The binder covers a stretch of a bacterial PAC domain-containing protein where loops alternate with short helical segments. Exposed methionines and prolines sit there among arginines, glutamines and accessible backbone groups.

The target sequence is: MLFDKMSADMVKALIETIPAEITVIDANDEVVGWNKHETRVFRRPMTAMGMNFRQCHPQKSLDLVERLVGELKAGTRDKATFWIDLEVVKGEPKHKMLIEFYALRDDKGNYLGCLEFTQDVQEIRELQGQRRLMD

The starting antibody Fv is: VH: EVQLQQSGAELVRAGSSVKMSCKASGYTFSKHYMNWVKQRPGQGLEWIGYIFTGSSTTKYNEKFKGKTTLTVDKSSSTAYMQLRSLTSEDSAVYFCARRDGGTQTFSFAYWGQGTTLTVSS VL: DIQMTQTTSSLSASLGDRVTISCRASQDIVEFLNWYQQKPDGTVSLLIYYADELQSGVPSRFSGSGSGTDYSLTISNLEQEDIATYFCQQSMMLHYTFGGGTKLEIK

Structure prediction before any mutation:
Amino acid sequence: MLFDKMSADMVKALIETIPAEITVIDANDEVVGWNKHETRVFRRPMTAMGMNFRQCHPQKSLDLVERLVGELKAGTRDKATFWIDLEVVKGEPKHKMLIEFYALRDDKGNYLGCLEFTQDVQEIRELQGQRRLMD
Amino acid sequence: EVQLQQSGAELVRAGSSVKMSCKASGYTFSKHYMNWVKQRPGQGLEWIGYIFTGSSTTKYNEKFKGKTTLTVDKSSSTAYMQLRSLTSEDSAVYFCARRDGGTQTFSFAYWGQGTTLTVSS
Amino acid sequence: DIQMTQTTSSLSASLGDRVTISCRASQDIVEFLNWYQQKPDGTVSLLIYYADELQSGVPSRFSGSGSGTDYSLTISNLEQEDIATYFCQQSMMLHYTFGGGTKLEIK
Repeated sequence: MLFDKMSADMVKALIETIPAEITVIDANDEVVGWNKHETRVFRRPMTAMGMNFRQCHPQKSLDLVERLVGELKAGTRDKATFWIDLEVVKGEPKHKMLIEFYALRDDKGNYLGCLEFTQDVQEIRELQGQRRLMD
Repeated sequence: EVQLQQSGAELVRAGSSVKMSCKASGYTFSKHYMNWVKQRPGQGLEWIGYIFTGSSTTKYNEKFKGKTTLTVDKSSSTAYMQLRSLTSEDSAVYFCARRDGGTQTFSFAYWGQGTTLTVSS
Repeated sequence: DIQMTQTTSSLSASLGDRVTISCRASQDIVEFLNWYQQKPDGTVSLLIYYADELQSGVPSRFSGSGSGTDYSLTISNLEQEDIATYFCQQSMMLHYTFGGGTKLEIK
């Protein structure tokens, strides 16, 4: 297996270090974990653990969420990507937030759940030129 | 329009059980959590538990485990709470409340009118 | 469990006044703090969620503030209909817990 030498502590550190906000949803549509609990932009209360993920989305987007989940489960879609402008700090200019959903599947293609992957891409959009290692 | 209509006041004897209802309208019943809250004078509001109406998955405040059973009937869009082994400490107003969804919306946005329970000895 | 404390149990004010109701959590609740209004007839409604977000349909004279463990509800330009009991509630951790309430009367 590609990850056979990684301890549980190494996997945890890897997930916490990824420069994105990750939320994992199981095949029963329940939240089973997230990274960066104390530092994320989309803060998660502990009451979100085990909750049906529909409750992590505004009512007005619920029909779209249902379509997305249905397509992920049916295998007709493996990912969705969208972005929003978010007031990360009140009174300051909004940041572009890139939000992606990925189906998680086993080796046989069975649906295991969904990965939500969110990035603040405001600074990435402003990169210019090159900066070399250790400059 | 979201509405939660609760069943009427109950007068019951100590030691018995009671089952009260909360009928929902104006939204997709099976996609939301229904919460129950107890209010006694001088003790404020206490969260009893919730049920996800689509799967019947429940979570209870430890104080109410063994006292309370939450159920749903999806065909009638109705949530139920049963209280057993009633004592005078169960005399209270009981509310149902729908938890609202959203990225930062972890609140009870809609409340029923309450059901008054009086337990007589 | 997270204990929610509203040290002022009752409060009297005049029409047109600005009043502030305080709520303290026993630990950091990261702005997962809601405010509810209970009218004298027993009716409960949501006013503020996530510490400072105004619920749809609630008059703009209501506002919320705070962070960490300390939160406030402010009512500007107090009106007769604001006679009620006000409860804070944390949604950071189960079990959901409420403050003891602050009863507001118009003198």

H: and L: mark the binder's heavy and light chains, each numbered sequentially rather than by an antibody convention, and unprefixed residues belong to the target. All structures and outcomes here are computed, with no assay behind them. Each round modifies the current lead, initially the starting Fv.

Round 1 makes the replacement H:R99Y in CDR-H3, where the arginine lies against M51 and hydrogen-bonds to Q55. The thing to know about H:R99Y is that it strengthens the predicted interaction, so it enters the current lead. The tyrosine rests on both M51 and Q55, suggesting that a broad ring suits this surface better than a flexible, charged chain.

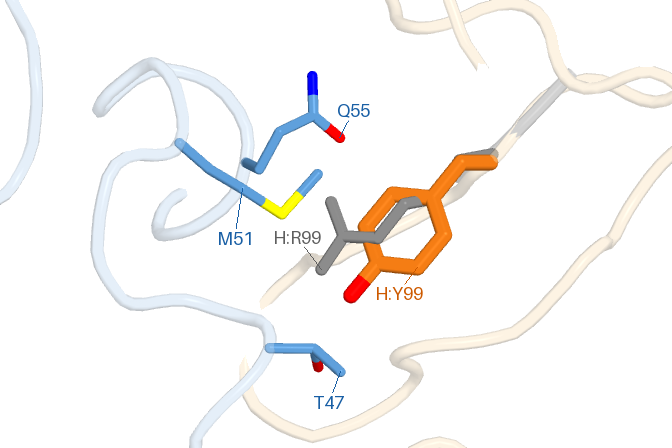
H:R99Y is shown beside T47, M51 and Q55, with the old side chain gray, the new one orange and target residues blue. Here and below, any dashes link polar atoms that lie close in one sampled model; the description keeps to bonds found in a majority of the models.

Round 2 tries H:F52Y in CDR-H2, where the phenylalanine leans on N52. If we introduce it, we see about the same predicted binding, and the current lead stays. The tyrosine adds a hydrogen bond to N52, which may only repay the cost of taking its hydroxyl out of water.

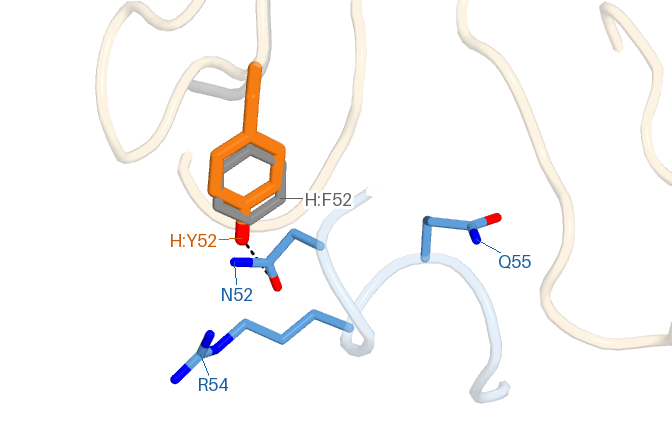
H:F52Y is shown with N52, R54 and Q55.

Round 3 combines H:Y33G+H:Y50N+L:L94D. H:Y33 spans M51, N52 and Q55 and bonds to the N52 backbone, while H:Y50 meets M51 and L:L94 meets T47. This binder is predicted to fall far short of the current lead. The glycine and aspartate only graze the target, and the asparagine finds no stable partner. Stripping the cover from M51 and T47 probably explains the loss.

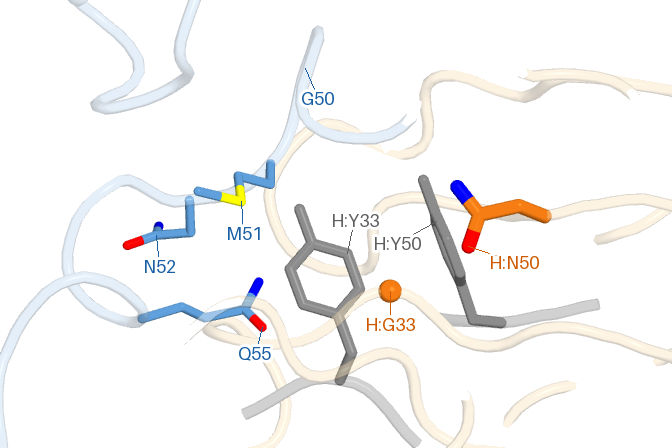
H:Y33G and H:Y50N are shown with G50, M51, N52 and Q55.

Round 4 tests H:F52V+H:G101L+H:G102L, replacing the ring on N52 and the CDR-H3 glycines whose backbones bond to Q55. The short version: much worse predicted binding. The valine loses N52, the leucines lie against Q55 and Q59 without those backbone bonds, and H:K31 loses its packing against R54, L62 and E66. The loop may need glycine's flexibility, though the missing ring could also matter.

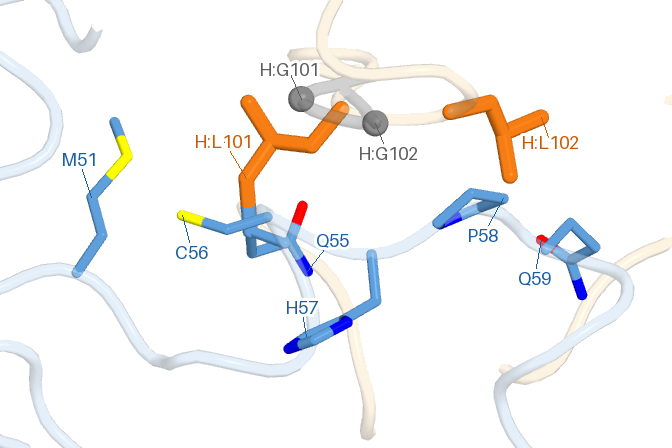
H:G101L and H:G102L are shown with M51 and Q55 through Q59.

Round 5 applies H:Y99I to the tyrosine resting on M51 and Q55. Relative to the current lead, it makes the modelled interaction weaker. The isoleucine keeps Q55 but loses M51, and the H:G102 backbone bond to Q55 goes too, although H:Q104 and H:F106 gain contacts. A short, branched side chain apparently cannot reach as the ring does.

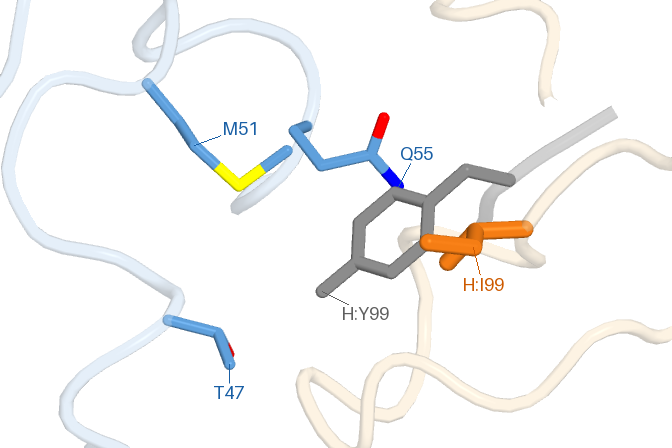
H:Y99I is shown with T47, M51 and Q55.

Round 6 brings H:K31Q+H:T103G+L:M92E. The CDR-H1 lysine lies along R54 and L62 and forms a salt bridge with E66, while the threonine brushes P58. The CDR-L3 methionine touches P45 and M46 and pairs its backbone with those of M46 and T47. The thing to know is that this set strengthens the predicted interaction and is carried forward. H:Q31 keeps R54 and L62 and hydrogen-bonds to E66, and H:G103 still brushes P58. L:E92 retains the pairing and adds a bond to the M46 backbone, while L:E31 gains a salt bridge to R43. These polar contacts plausibly help, but no single replacement can take the credit.

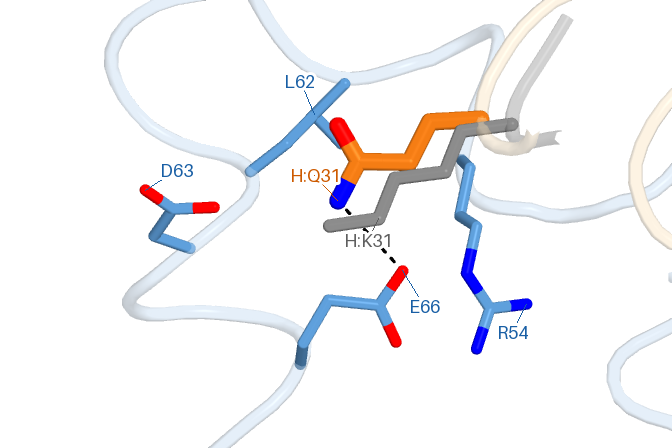
H:K31Q is shown with R54, L62, D63 and E66.

Round 7 tries H:F52Q+L:E31R+L:Y96D, changing the ring on N52, the salt bridge to R43 and a ring on T47. If we introduce these, we see looser predicted binding. The glutamine and aspartate scarcely reach their partners, and the arginine holds no lasting contact. Lost packing and a positive charge near R43 may both contribute.

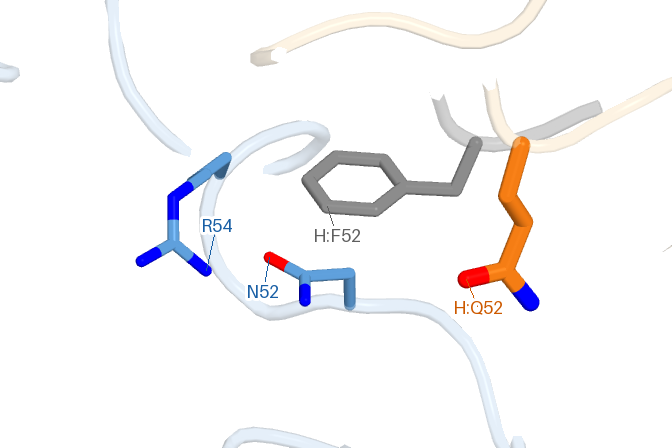
H:F52Q is shown with N52 and R54.

Round 8 makes H:Y27Q+H:Y99S+H:F106L, where the old rings respectively graze Q59, cover M51 and rest on P45. This binder underperforms the current lead in the prediction. The glutamine settles against Q59 and the leucine reaches P45, T47, M51 and Q55, but the serine gives up M51, and H:Q31 loses L62 and E66. The new contacts seem not to make up for the old.

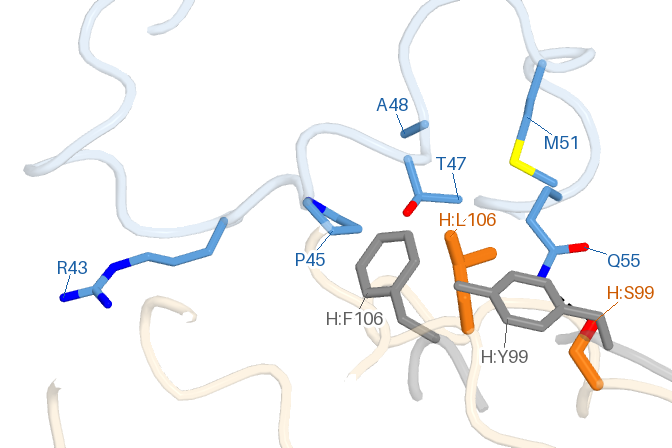
H:F106L and H:Y99S are shown with R43, P45, T47, A48, M51 and Q55.

Round 9 tests L:Y50R in CDR-L2, where the tyrosine hydrogen-bonds to R43. The short version: likely no change in predicted binding, so the tyrosine stays. The arginine makes no persistent contact, which suggests that this bond is dispensable.

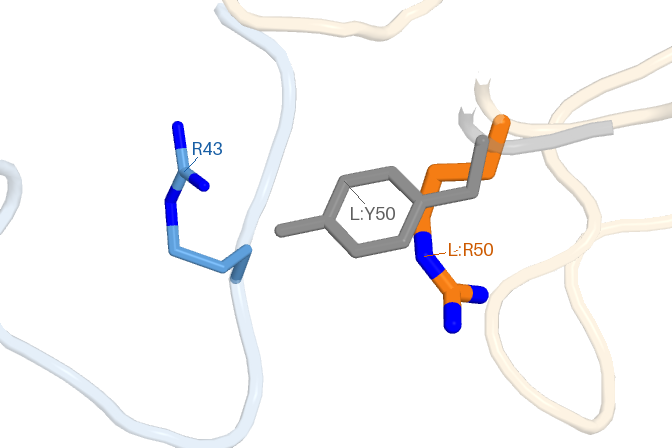
L:Y50R is shown with R43.

Round 10 combines H:Y33I+H:Y99L+H:G101L. Both tyrosines touch M51, H:Y33 also holds N52 and Q55, and the glycine bonds to the Q55 backbone. Relative to the current lead, the computed interaction becomes far weaker. The isoleucine loses N52, H:L99 only skims M51, and H:L101 touches Q55 without the backbone bond. H:Y50 and H:Q31 also lose contacts. Hydrophobicity alone seems a poor substitute for shape here.

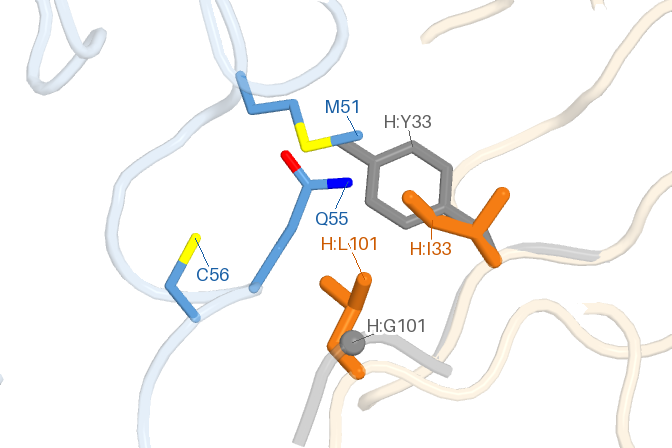
H:Y33I and H:G101L are shown with M51, Q55 and C56, the old binder superposed on the new pose.

Round 11 introduces H:Y50W+H:F52W+L:S91E, at the rings on M51 and N52 and a serine whose backbone bonds to T47. The thing to know is that the predicted interaction hardly moves, and the current lead stands. Each keeps its partner, with H:W52 adding R54 and L:E91 adding P45. Meanwhile H:Y99 loses M51, H:Q31 loses R54 and L:E92 loses its backbone pairing with M46, so gains and losses may cancel.

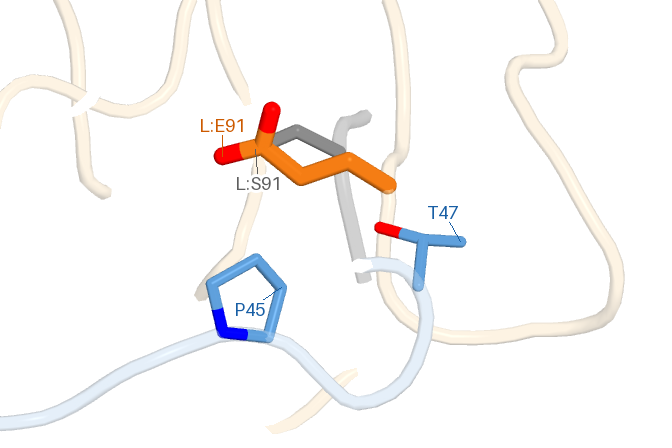
L:S91E is shown with P45 and T47.

Round 12 tries H:T57Y+H:R98S+H:Y99S. The threonine and arginine lightly touch E30 and Q59, respectively, and the tyrosine covers M51. If we introduce these, we see much looser predicted binding. The pose shifts, H:Y57 lands on Q55, neither serine engages the target, and H:Q31 leaves R54, L62 and E66. Removing neighbouring large side chains may undermine the base of CDR-H3, though the replacements cannot be separated.

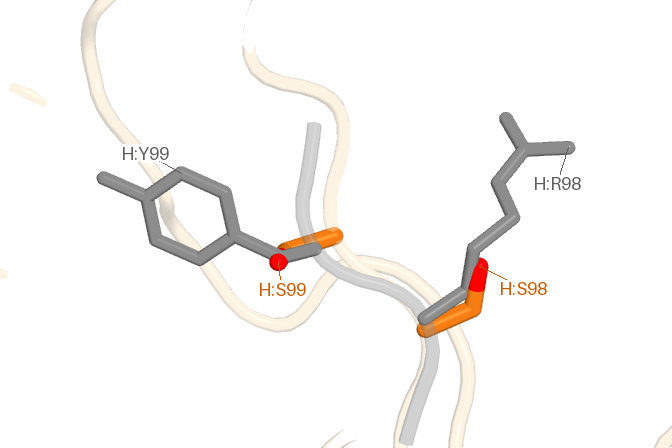
H:Y99S and H:R98S are shown with the old binder superposed on the new pose and no target residue near enough to draw.

Round 13 makes H:Y33F, at the CDR-H1 ring that spans M51, N52 and Q55 and bonds to the N52 backbone. This binder is predicted to match the current lead, which is retained. The phenylalanine keeps the packing without the hydrogen bond, so the ring probably matters more than its hydroxyl.

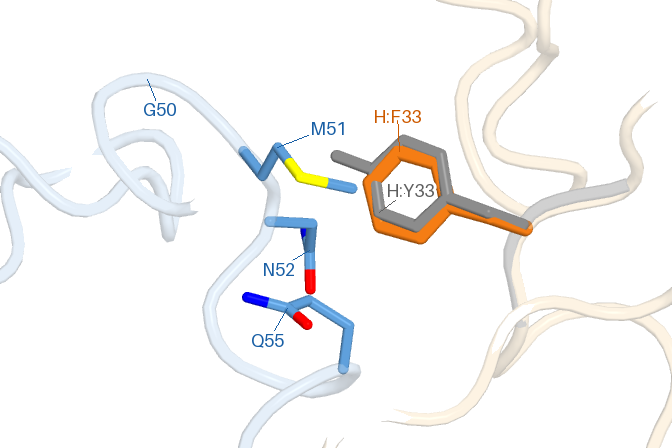
H:Y33F is shown with G50, M51, N52 and Q55.

Round 14 tests H:F52L+L:F32L+L:S91T. The heavy-chain ring meets N52, the light-chain ring lies across R43, R44 and P45, and the serine backbone bonds to T47. The short version: worse predicted binding. H:L52 and L:T91 preserve their contacts, but L:L32 reaches only P45. Losing an aromatic face against the arginines is a plausible cause, though it is not tested alone.

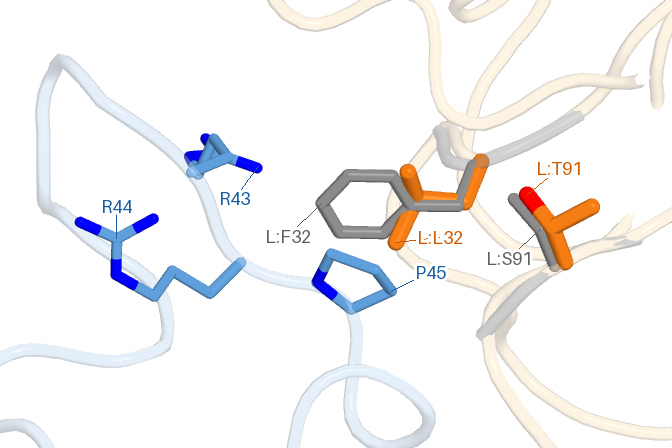
L:F32L and L:S91T are shown with R43, R44 and P45.

Round 15 applies L:E92D to the glutamate that rests against M46 and bonds to the M46 and T47 backbones. Relative to the current lead, the modelled interaction is neither stronger nor weaker, so glutamate stays. Aspartate keeps the hydrogen bonds, while the M46 packing and the salt bridge from L:E31 to R43 disappear. The bonds to the target backbone may therefore be what counts.

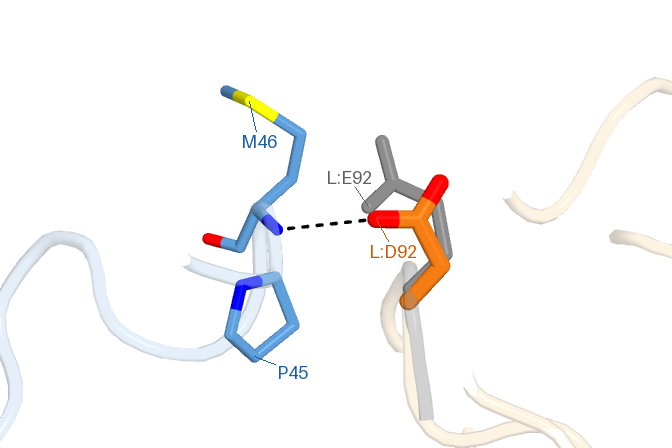
L:E92D is shown with P45 and M46.

Round 16 tries L:L94F in CDR-L3, where the leucine sits against T47. The thing to know is that it leaves the predicted interaction about where it is, and it is not kept. The phenylalanine also meets T47, and L:M93 picks up M46, so the site seems to accept extra bulk without rewarding it.

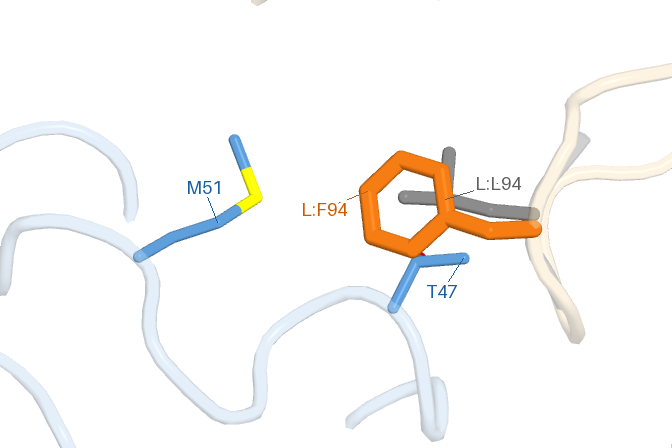
L:L94F is shown with T47 and M51.

The best design overall comes from round 6 and carries H:K31Q+H:R99Y+H:T103G+L:M92E. It is predicted to bind far better than the start, with a confidently modelled interface.

Its sequence is: VH: EVQLQQSGAELVRAGSSVKMSCKASGYTFSQHYMNWVKQRPGQGLEWIGYIFTGSSTTKYNEKFKGKTTLTVDKSSSTAYMQLRSLTSEDSAVYFCARYDGGGQTFSFAYWGQGTTLTVSS VL: DIQMTQTTSSLSASLGDRVTISCRASQDIVEFLNWYQQKPDGTVSLLIYYADELQSGVPSRFSGSGSGTDYSLTISNLEQEDIATYFCQQSEMLHYTFGGGTKLEIK

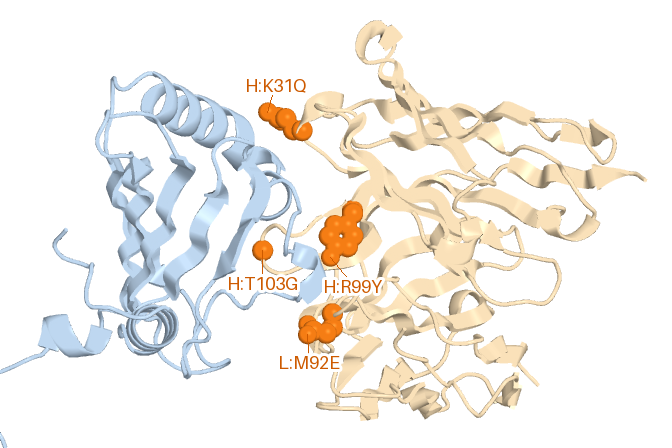
The final complex is shown with the target pale blue, the binder pale orange and the side chains that differ from the start as orange spheres.

Against this target, the predictions favor aromatic cover over M51, N52 and Q55. Tyrosine at H:99 is the clearest preference, outdoing both arginine and isoleucine. H:33 and H:52 each accept phenylalanine or tyrosine, and tryptophans at H:50 and H:52 are tolerated in combination. On the evidence of combined replacements, the predictions also favor glycines at H:101 and H:102 against the Q55 backbone, a ring at L:32 across R43 to P45, and bulky hydrophobic residues at L:94 and L:96 around T47. Glutamine at H:31, glycine at H:103 and glutamate at L:92 are favored as a set, with aspartate serving about as well beside the M46 backbone.

The changes to avoid, as modelled, are trading the central rings for small or aliphatic side chains, putting leucines in place of the CDR-H3 glycines, and placing acids at L:94 or L:96. Adding or removing an isolated side-chain hydrogen bond makes little predicted difference while the ring packing and backbone pairing remain.